The target is a protein tyrosine phosphatase, a member of the enzyme class that removes phosphate groups from tyrosine. The site considered here centres on a helix near its C-terminus, with a strand on one side and the chain's tail on the other.

Target sequence: MKKILVLCTGNSCRSQMAEGYLKHFAGNKAEVFSAGVERHGVNPKAVEVMKEDGIDISHNTSKNVSRFHNISFDYVITVCDNAKERCPVFPSTAKRFHHNFPDPAKAMGTKDEIMQQFRTVRDLIKQYCAAFIALNISPGNETL

The binder is an antibody Fv, made of the variable domains of a heavy chain (HC) and a light chain (LC).

Starting design: VH: EVTLKESGPALVKPTQTLTLTCTFSGFSLNTPVLGVGWIRQPPGKALEWLANINGKDKKNYNPSLKNRLTISKDTSKNQVVLTMTNMDPVDTATYYCARTVVFVLDVWGQGTMVTVSS VL: DIQMTQSPSSLSASVGDRVTITCLASEDINVLLAWYQQKPGKAPKLLIYAASDLMSGVPSRFSGSGSGTDYTLTISSLQPEDFATYYCQQYSNGRFTFGGGTKVEIK

Structure prediction before any mutation:
């Protein structure tokens, strides 16, 4: 069984949404974990927008990457914006992937505008995760 | 294993309508993530996108050809059909279908050569 | 619509050379770019997606980079099997806009 680690800075928004979608699309064909270099708690707006798309991440935890020191991963995906923040480095033999996503927790505007930013980033992450599973894990996966 | 295969006529006369069928296996066309696209390549020339359709029937067409193209799917038969009206000798090309994964073309058919001449 | 300008249109290189191919998009495509390899008489083969993510089975001598409008495919040490035509393709707007192609020929 393949093991996937998703990393961002705080493990509160982007990597939590990615964990949720990767688990959904992979089914029983991969184990999926997420972490950050900081622990910011799972953002309630991330929980809400994932629930709008039928994915329950309300029981997820925000975790520091040091927790996974002794686990051998097949894939490591970083989803932070490395031009605007310090992205985690995870020493491993895993195949490495990276995609810059905006941090929706930094969105400015009215309440509705901020929630729309969360939905926009959620949808980008969803499409990336679906493509990742289809291309790397299960090309014929019915859950995509 | 994901596979796609193009079928249709090798020769078409000018002004006729071309109908191409893409028959695929190894995946279901029932989600917005997966789709099928059509791409053509005139001999010695670059790839040109024609149209695509996803599992939720979302369709996109090349704007320069939109009024000549129709794409449809039959998920029960694992088929996608492209029609192109008013064929002209400049439309002579190899026609490919390919699977789209969020618009990336990860598996291609072998292609079918269509010649348009009188 | 988004225009993709690929350069050079052709190049000649020797085995072992470092090869660089560039694609410029007419607007920001946010790393939603793929690279394909096509050998004569064959269908294209996907090499790279999301600007830098290698497909399974693609040799590590292939790499992709870039952001915004400027993207690059690099072959660090050209091998005999790498002589082919290469295409970039953007997918940021639900359409499949290809570059004009770069033919890599043996010197």
């Amino acid at each position: 069984m393949k093991k996937i680690l998703v990393l961002c800075t705080g493990n509160s928004c982007r990597s939590q949404m990615a964990e949720g979608y990767l688990k959904h699309f992979a089914g029983n064909k991969a184990e999926v974990f997420s972490a950050g270099v900081e622990r910011h708690g799972v953002n309630p707006k991330a929980v809400e927008v994932m629930k709008e798309d039928g994915i329950d991440i309300s029981h997820n935890t925000s975790k520091n990457v040091s927790r996974f020191h002794n686990i051998s991963f097949d894939y490591v995906i970083t989803v932070c914006d490395n031009a605007k923040e310090r992205c985690p480095v995870f020493p491993s033999t895993a195949k490495r992937f990276h995609h810059n996503f905006p941090d929706p927790a930094k969105a400015m505007g009215t309440k509705d505008e901020i929630m729309q930013q969360f939905r926009t980033v959620r949808d980008l992450i969803k499409q990336y995760c679906a493509a990742f599973i289809a291309l790397n894990i299960s090309p014929g996966n019915e859950t995509l | 294993e994901v596979t796609l295969k193009e079928s249709g006529p090798a020769l078409v006369k000018p002004t006729q309508t071309l109908t191409l069928t893409c028959t695929f296996s190894g995946f279901s066309l029932n989600t917005p993530v997966l789709g099928v696209g059509w791409i053509r390549q005139p001999p010695g020339k670059a790839l040109e996108w024609l149209a695509n359709i996803n599992g939720k029937d979302k369709k996109n067409y090349n704007p320069s050809l939109k009024n000549r193209l129709t794409i449809s799917k039959d998920t029960s038969k694992n088929q996608v059909v492209l029609t192109m009206t008013n064929m002209d000798p400049v439309d002579t090309a190899t026609y490919y279908c390919a699977r789209t994964v969020v618009f990336v073309l990860d598996v291609w058919g072998q292609g079918t050569m269509v010649t348009v001449s009188s | 619509d988004i225009q993709m300008t690929q350069s050079p249109s052709s190049l000649s290189a020797s085995v072992g050379d470092r090869v660089t191919i560039t694609c410029l998009a007419s607007e920001d495509i946010n790393v939603l770019l793929a690279w394909y390899q096509q050998k004569p008489g064959k269908a294209p083969k996907l090499l790279i997606y999301a600007a830098s993510d290698l497909m399974s089975g693609v040799p590590s001598r292939f790499s992709g980079s870039g952001s915004g409008t400027d993207y690059t495919l690099t072959i660090s040490s050209l091998q005999p099997e790498d002589f082919a035509t290469y295409y970039c393709q953007q997918y940021s707007n639900g359409r499949f806009t290809f570059g004009g192609g770069t033919k890599v020929e043996i010197k």

Numbering runs sequentially along each chain, and binder residues carry the label HC or LC. All structures and all changes in binding are predictions, with no measurement behind them.

At the start, HC Val101 and HC Val102 in CDR-H3 lie along the target helix, whose Leu135 is surrounded by residues from both chains. CDR-H1 meets the target's tail, while CDR-L1 and CDR-L2 face the strand from Lys95 to His99. Each variant is built on the best design so far and compared with it.

If HC p.Phe27Arg is made, the binder is predicted to bind the target far worse. The original phenylalanine, in CDR-H1, rests against target Gly140, whereas the arginine cannot be placed reliably. A flexible, charged side chain is probably a poor substitute for a ring that may also support its own loop. The starting design is retained.

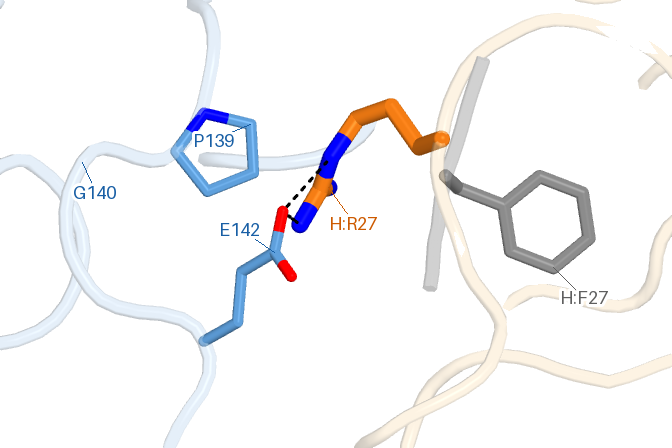
HC p.Phe27Arg is shown with the old side chain in gray, the new one in orange, and target Pro139, Gly140 and Glu142 in blue. Each close-up shows one of several predicted models, with close polar atoms joined by dashes; a bond that most other predictions lack is treated as absent in the text.

Carrying LC p.Asn30Tyr, the binder is expected to attach less firmly. This CDR-L1 asparagine has no lasting contact with the target, and the position of the tyrosine is uncertain, so the contacts do not explain the loss. The edit is dropped.

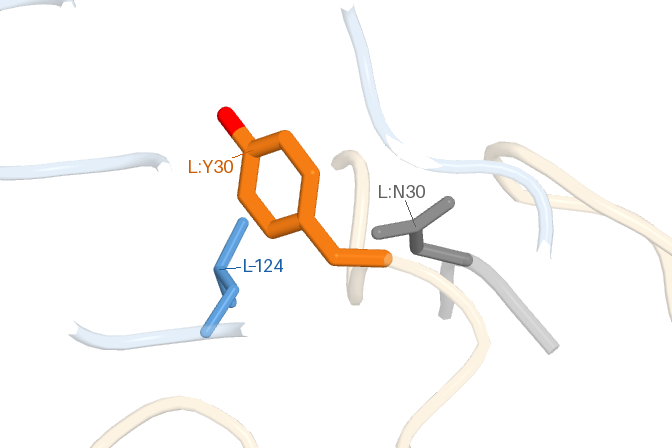
LC p.Asn30Tyr is shown with target Leu124.

In simulations of the complex, the LC p.Val31Gly variant binds far more favorably than the best design so far. Valine at this CDR-L1 position presses against target His99, which glycine only grazes. New hydrogen bonds appear nearby, from the backbone of LC Asn30 to target His99 and from LC Asp53 to the backbone of target His98. Glycine has no side chain and allows unusual backbone angles, so it plausibly lets the LC loops settle against the strand. The edit is carried forward.

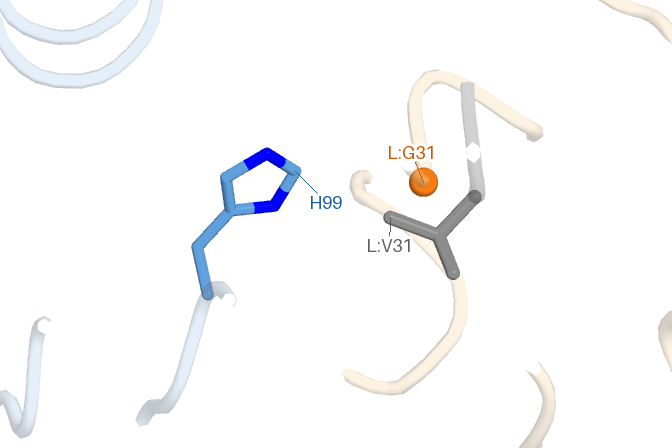
LC p.Val31Gly is shown with target His99.

Predicted binding strength for LC p.Asn30Tyr, now made beside that glycine, seems level with the best design so far. Tyrosine keeps the backbone hydrogen bond to target His99 and adds a contact with target Leu124, to no evident benefit, and it is not kept. The same edit was harmful before, so a substitution's effect can depend on its neighbours.

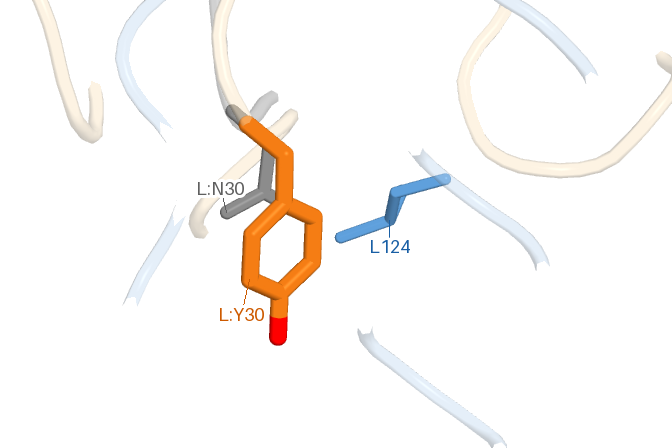
LC p.Asn30Tyr is drawn beside target Leu124.

Note that HC p.Val101Leu is expected to weaken the complex greatly. In CDR-H3, valine fits against target Ala131, Ala134 and Leu135, and leucine loses Ala131. The hydrogen bonds from LC Asp53 to target His98 and from the LC Leu54 backbone to target Lys95 also disappear. The longer side chain may fit this alanine-rich helix face poorly and shift the binder enough to disturb the other chain. Valine stays.

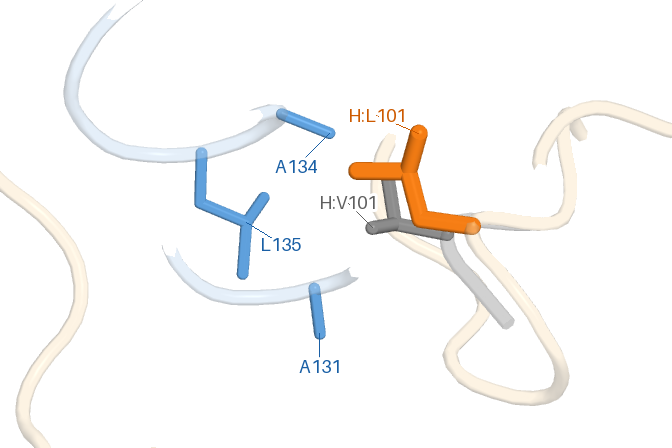
HC p.Val101Leu is shown with target Ala131, Ala134 and Leu135.

With HC p.Phe27Pro, modelled binding weakens. In the best design so far the phenylalanine only brushes target Gly140, while proline sits against both Gly140 and Asn141. Added contact is therefore no guarantee of improvement. Since arginine also fares badly here, the ring may matter mainly for the shape of CDR-H1, and it is retained.

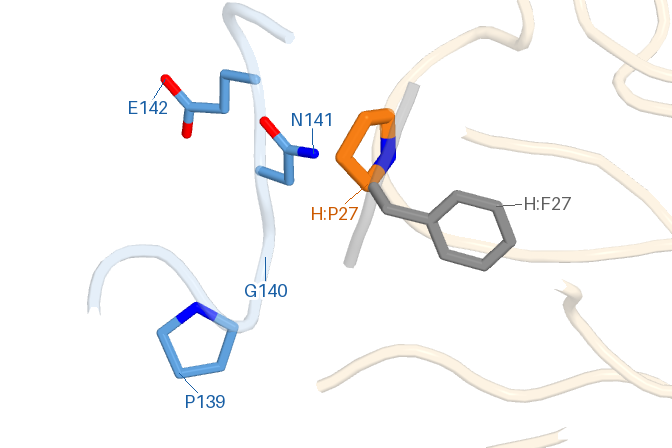
HC p.Phe27Pro is shown with target Pro139, Gly140, Asn141 and Glu142.

If LC p.Leu32Phe is made, the binder is predicted to bind better. Leucine at this CDR-L1 position scarcely reaches target His99, Leu124 and Gln127, but phenylalanine lies against all of them and Tyr128 as well. The backbone of LC Tyr91 gains a hydrogen bond to target Gln127, although HC Arg99 loses its bond to the backbone of target Pro139. The broad, flat ring appears to fill space between strand and helix that leucine leaves open. This edit joins the glycine in the best design so far.

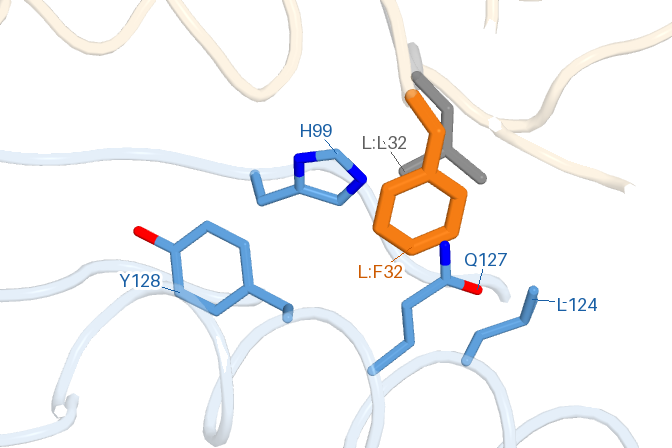
LC p.Leu32Phe is shown with target His99, Leu124, Gln127 and Tyr128.

Carrying LC p.Gly31Asn, the binder is expected to attach less firmly. Asparagine restores close contact with target His99, but the hydrogen bond from the LC Ala50 backbone to that histidine is lost. Valine and asparagine differ in polarity, yet both trail glycine, which suggests that a side chain here gets in the way. Glycine stays.

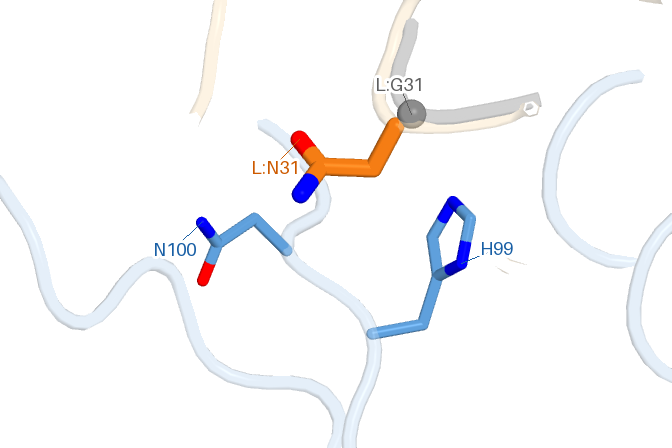
LC p.Gly31Asn is shown with target His99 and Asn100.

In simulations, the HC p.Asp106Arg variant binds about as favorably as the best design so far. Either residue at this CDR-H3 position leans on target Leu135. The new arginine forms a salt bridge with target Glu142, as HC Arg99 now does too, while HC Val101 loses contact with target Ala131. The charge pairing may be offset by looser packing, or may be worth little on a mobile tail. The edit is not adopted.

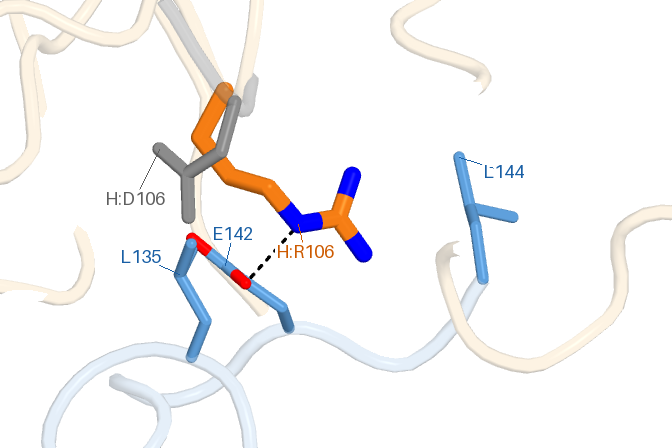
HC p.Asp106Arg is shown with target Leu135, Glu142 and Leu144.

Computed binding strength for the LC p.Ser56Thr variant seems level with the best design so far. The CDR-L2 serine skims target Lys95, and threonine skims both Lys95 and Asn136, as befits a similar residue at the rim. Elsewhere, HC Thr31 loses its contact with target Leu144 and HC Val101 its contact with target Ala131, without an apparent cost. Serine is retained.

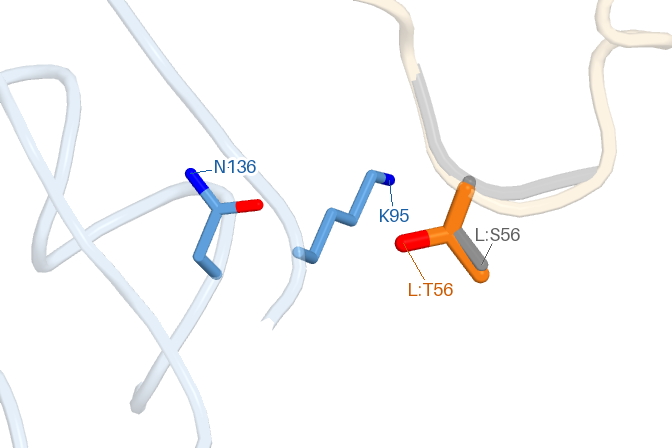
LC p.Ser56Thr is shown with target Lys95 and Asn136.

Note that LC p.Ser52Leu is expected to leave the strength of the complex essentially unchanged. This CDR-L2 serine makes a hydrogen bond to the backbone of target His98. Leucine has no hydroxyl and rests against that residue instead, so one kind of contact seems to compensate for the other. The edit is set aside.

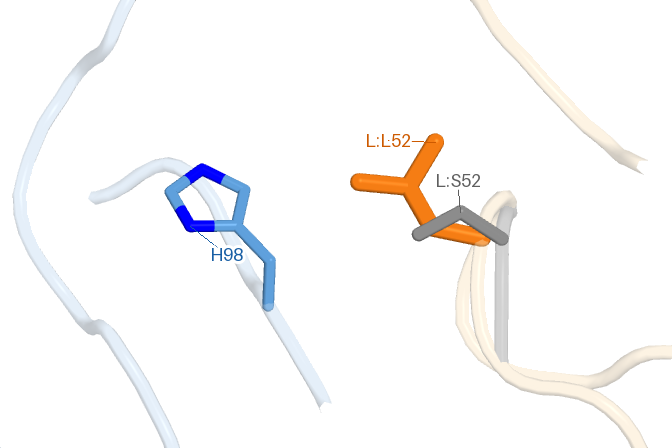
LC p.Ser52Leu is shown with target His98.

With LC p.Tyr91Pro, predicted binding improves. The backbone hydrogen bond from this CDR-L3 position to target Gln127 vanishes, proline makes no persistent target contact, and LC Phe32 also comes away from Gln127. The gains lie on the other chain: HC Asn30 and the backbone of HC Ser28 form hydrogen bonds to target Asn141, and HC Arg99 regains its bond to the backbone of target Pro139. Proline restricts its own backbone and may adjust how the Fv sits, favoring contact with the tail. The edit is carried forward.

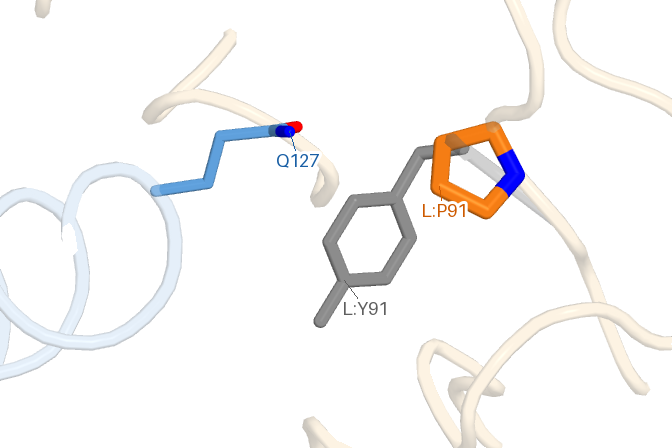
LC p.Tyr91Pro is shown with target Gln127.

If LC p.Asn30Tyr is made on this new background, the binder is predicted to bind about equally well. Asparagine now touches target Leu124 as well as bonding to His99 through its backbone, and tyrosine does the same. Target Tyr128 gains packing from LC Asp53 and loses it from HC Phe103. The ring seems to offer nothing extra, so asparagine stays.

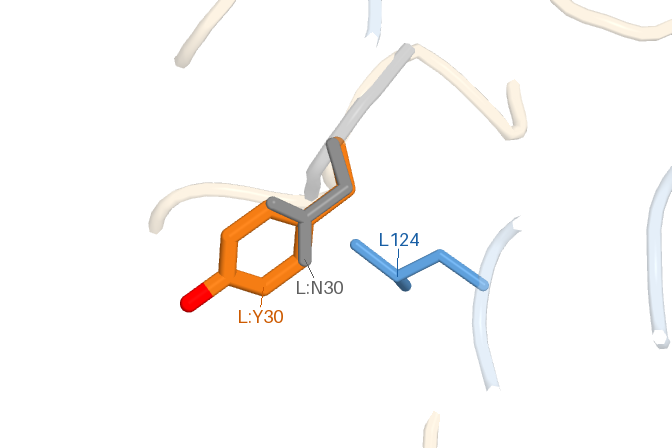
LC p.Asn30Tyr appears alongside target Leu124.

Carrying HC p.Asn30Gln, the binder is expected to attach with much the same firmness. The CDR-H1 asparagine makes a hydrogen bond to target Asn141, whereas the longer glutamine merely grazes Glu142. HC Ser28 and HC Leu34 also lose their contacts with target Asn141. These contacts may thus be worth little, which cautions against crediting them alone for the proline's benefit. The edit is not kept.

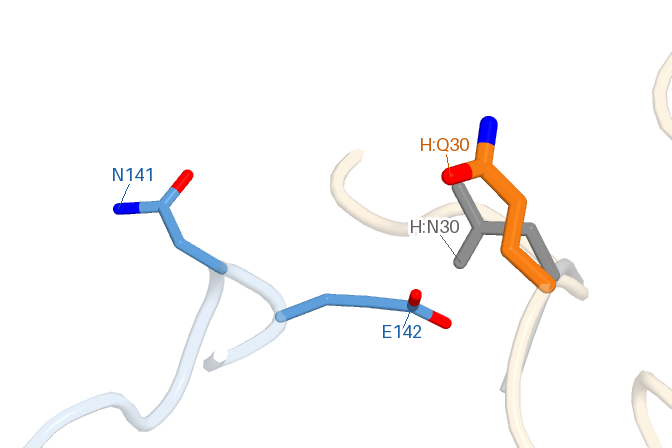
HC p.Asn30Gln is shown with target Asn141 and Glu142.

In simulations, the LC p.Leu54Glu variant binds about as favorably as the best design so far. Both residues at this CDR-L2 position make only glancing contact with target Lys95 and Phe97. No salt bridge forms with the lysine, which probably explains why the added charge brings no gain. Leucine is retained.

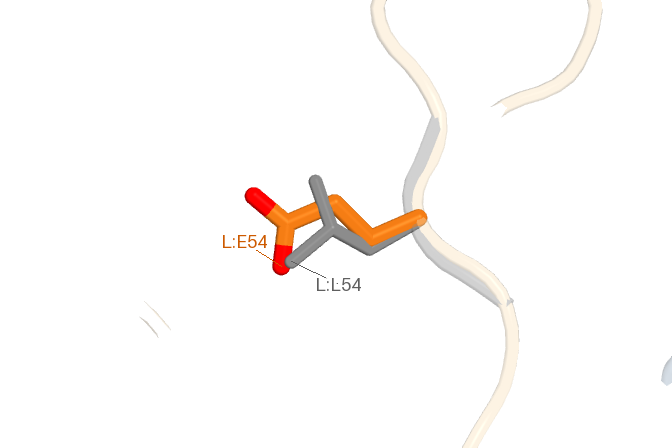
LC p.Leu54Glu is shown with no target residue near enough to be drawn.

The best design overall combines LC p.Val31Gly, LC p.Leu32Phe and LC p.Tyr91Pro. It is predicted to bind far better than the starting design, and its interface is modelled with confidence.

Final design: VH: EVTLKESGPALVKPTQTLTLTCTFSGFSLNTPVLGVGWIRQPPGKALEWLANINGKDKKNYNPSLKNRLTISKDTSKNQVVLTMTNMDPVDTATYYCARTVVFVLDVWGQGTMVTVSS VL: DIQMTQSPSSLSASVGDRVTITCLASEDINGFLAWYQQKPGKAPKLLIYAASDLMSGVPSRFSGSGSGTDYTLTISSLQPEDFATYYCQQPSNGRFTFGGGTKVEIK

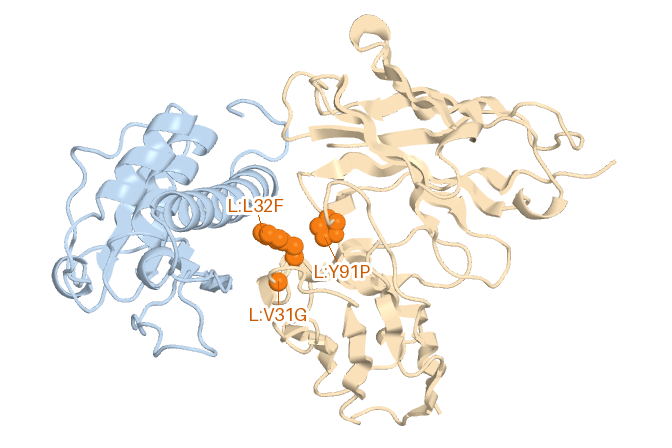
The whole final complex is shown with the target in pale blue, the binder in pale orange, and the side chains that differ from the start as orange spheres.

Against this target, the predictions favor close nonpolar packing along the helix. HC Val101, HC Val102 and HC Phe103 cover the face around target Ala131, while HC Val101, HC Asp106, LC Tyr49 and LC Met55 enclose target Leu135. Between helix and strand, an aromatic ring at LC position 32 is preferred to leucine. The strand takes hydrogen bonds at target His98 and His99 from LC Asn30, LC Ala50, LC Ser52 and LC Asp53, apparently helped by glycine at LC position 31. Proline is favored at LC position 91, probably for an indirect effect.

The predictions argue against lengthening HC Val101 to leucine, replacing HC Phe27 with arginine or proline, and crowding LC position 31 with a side chain. New charges and conservative swaps at the rim bring no computed advantage, so the priority is a snug fit on the helix with room for hydrogen bonds along the strand.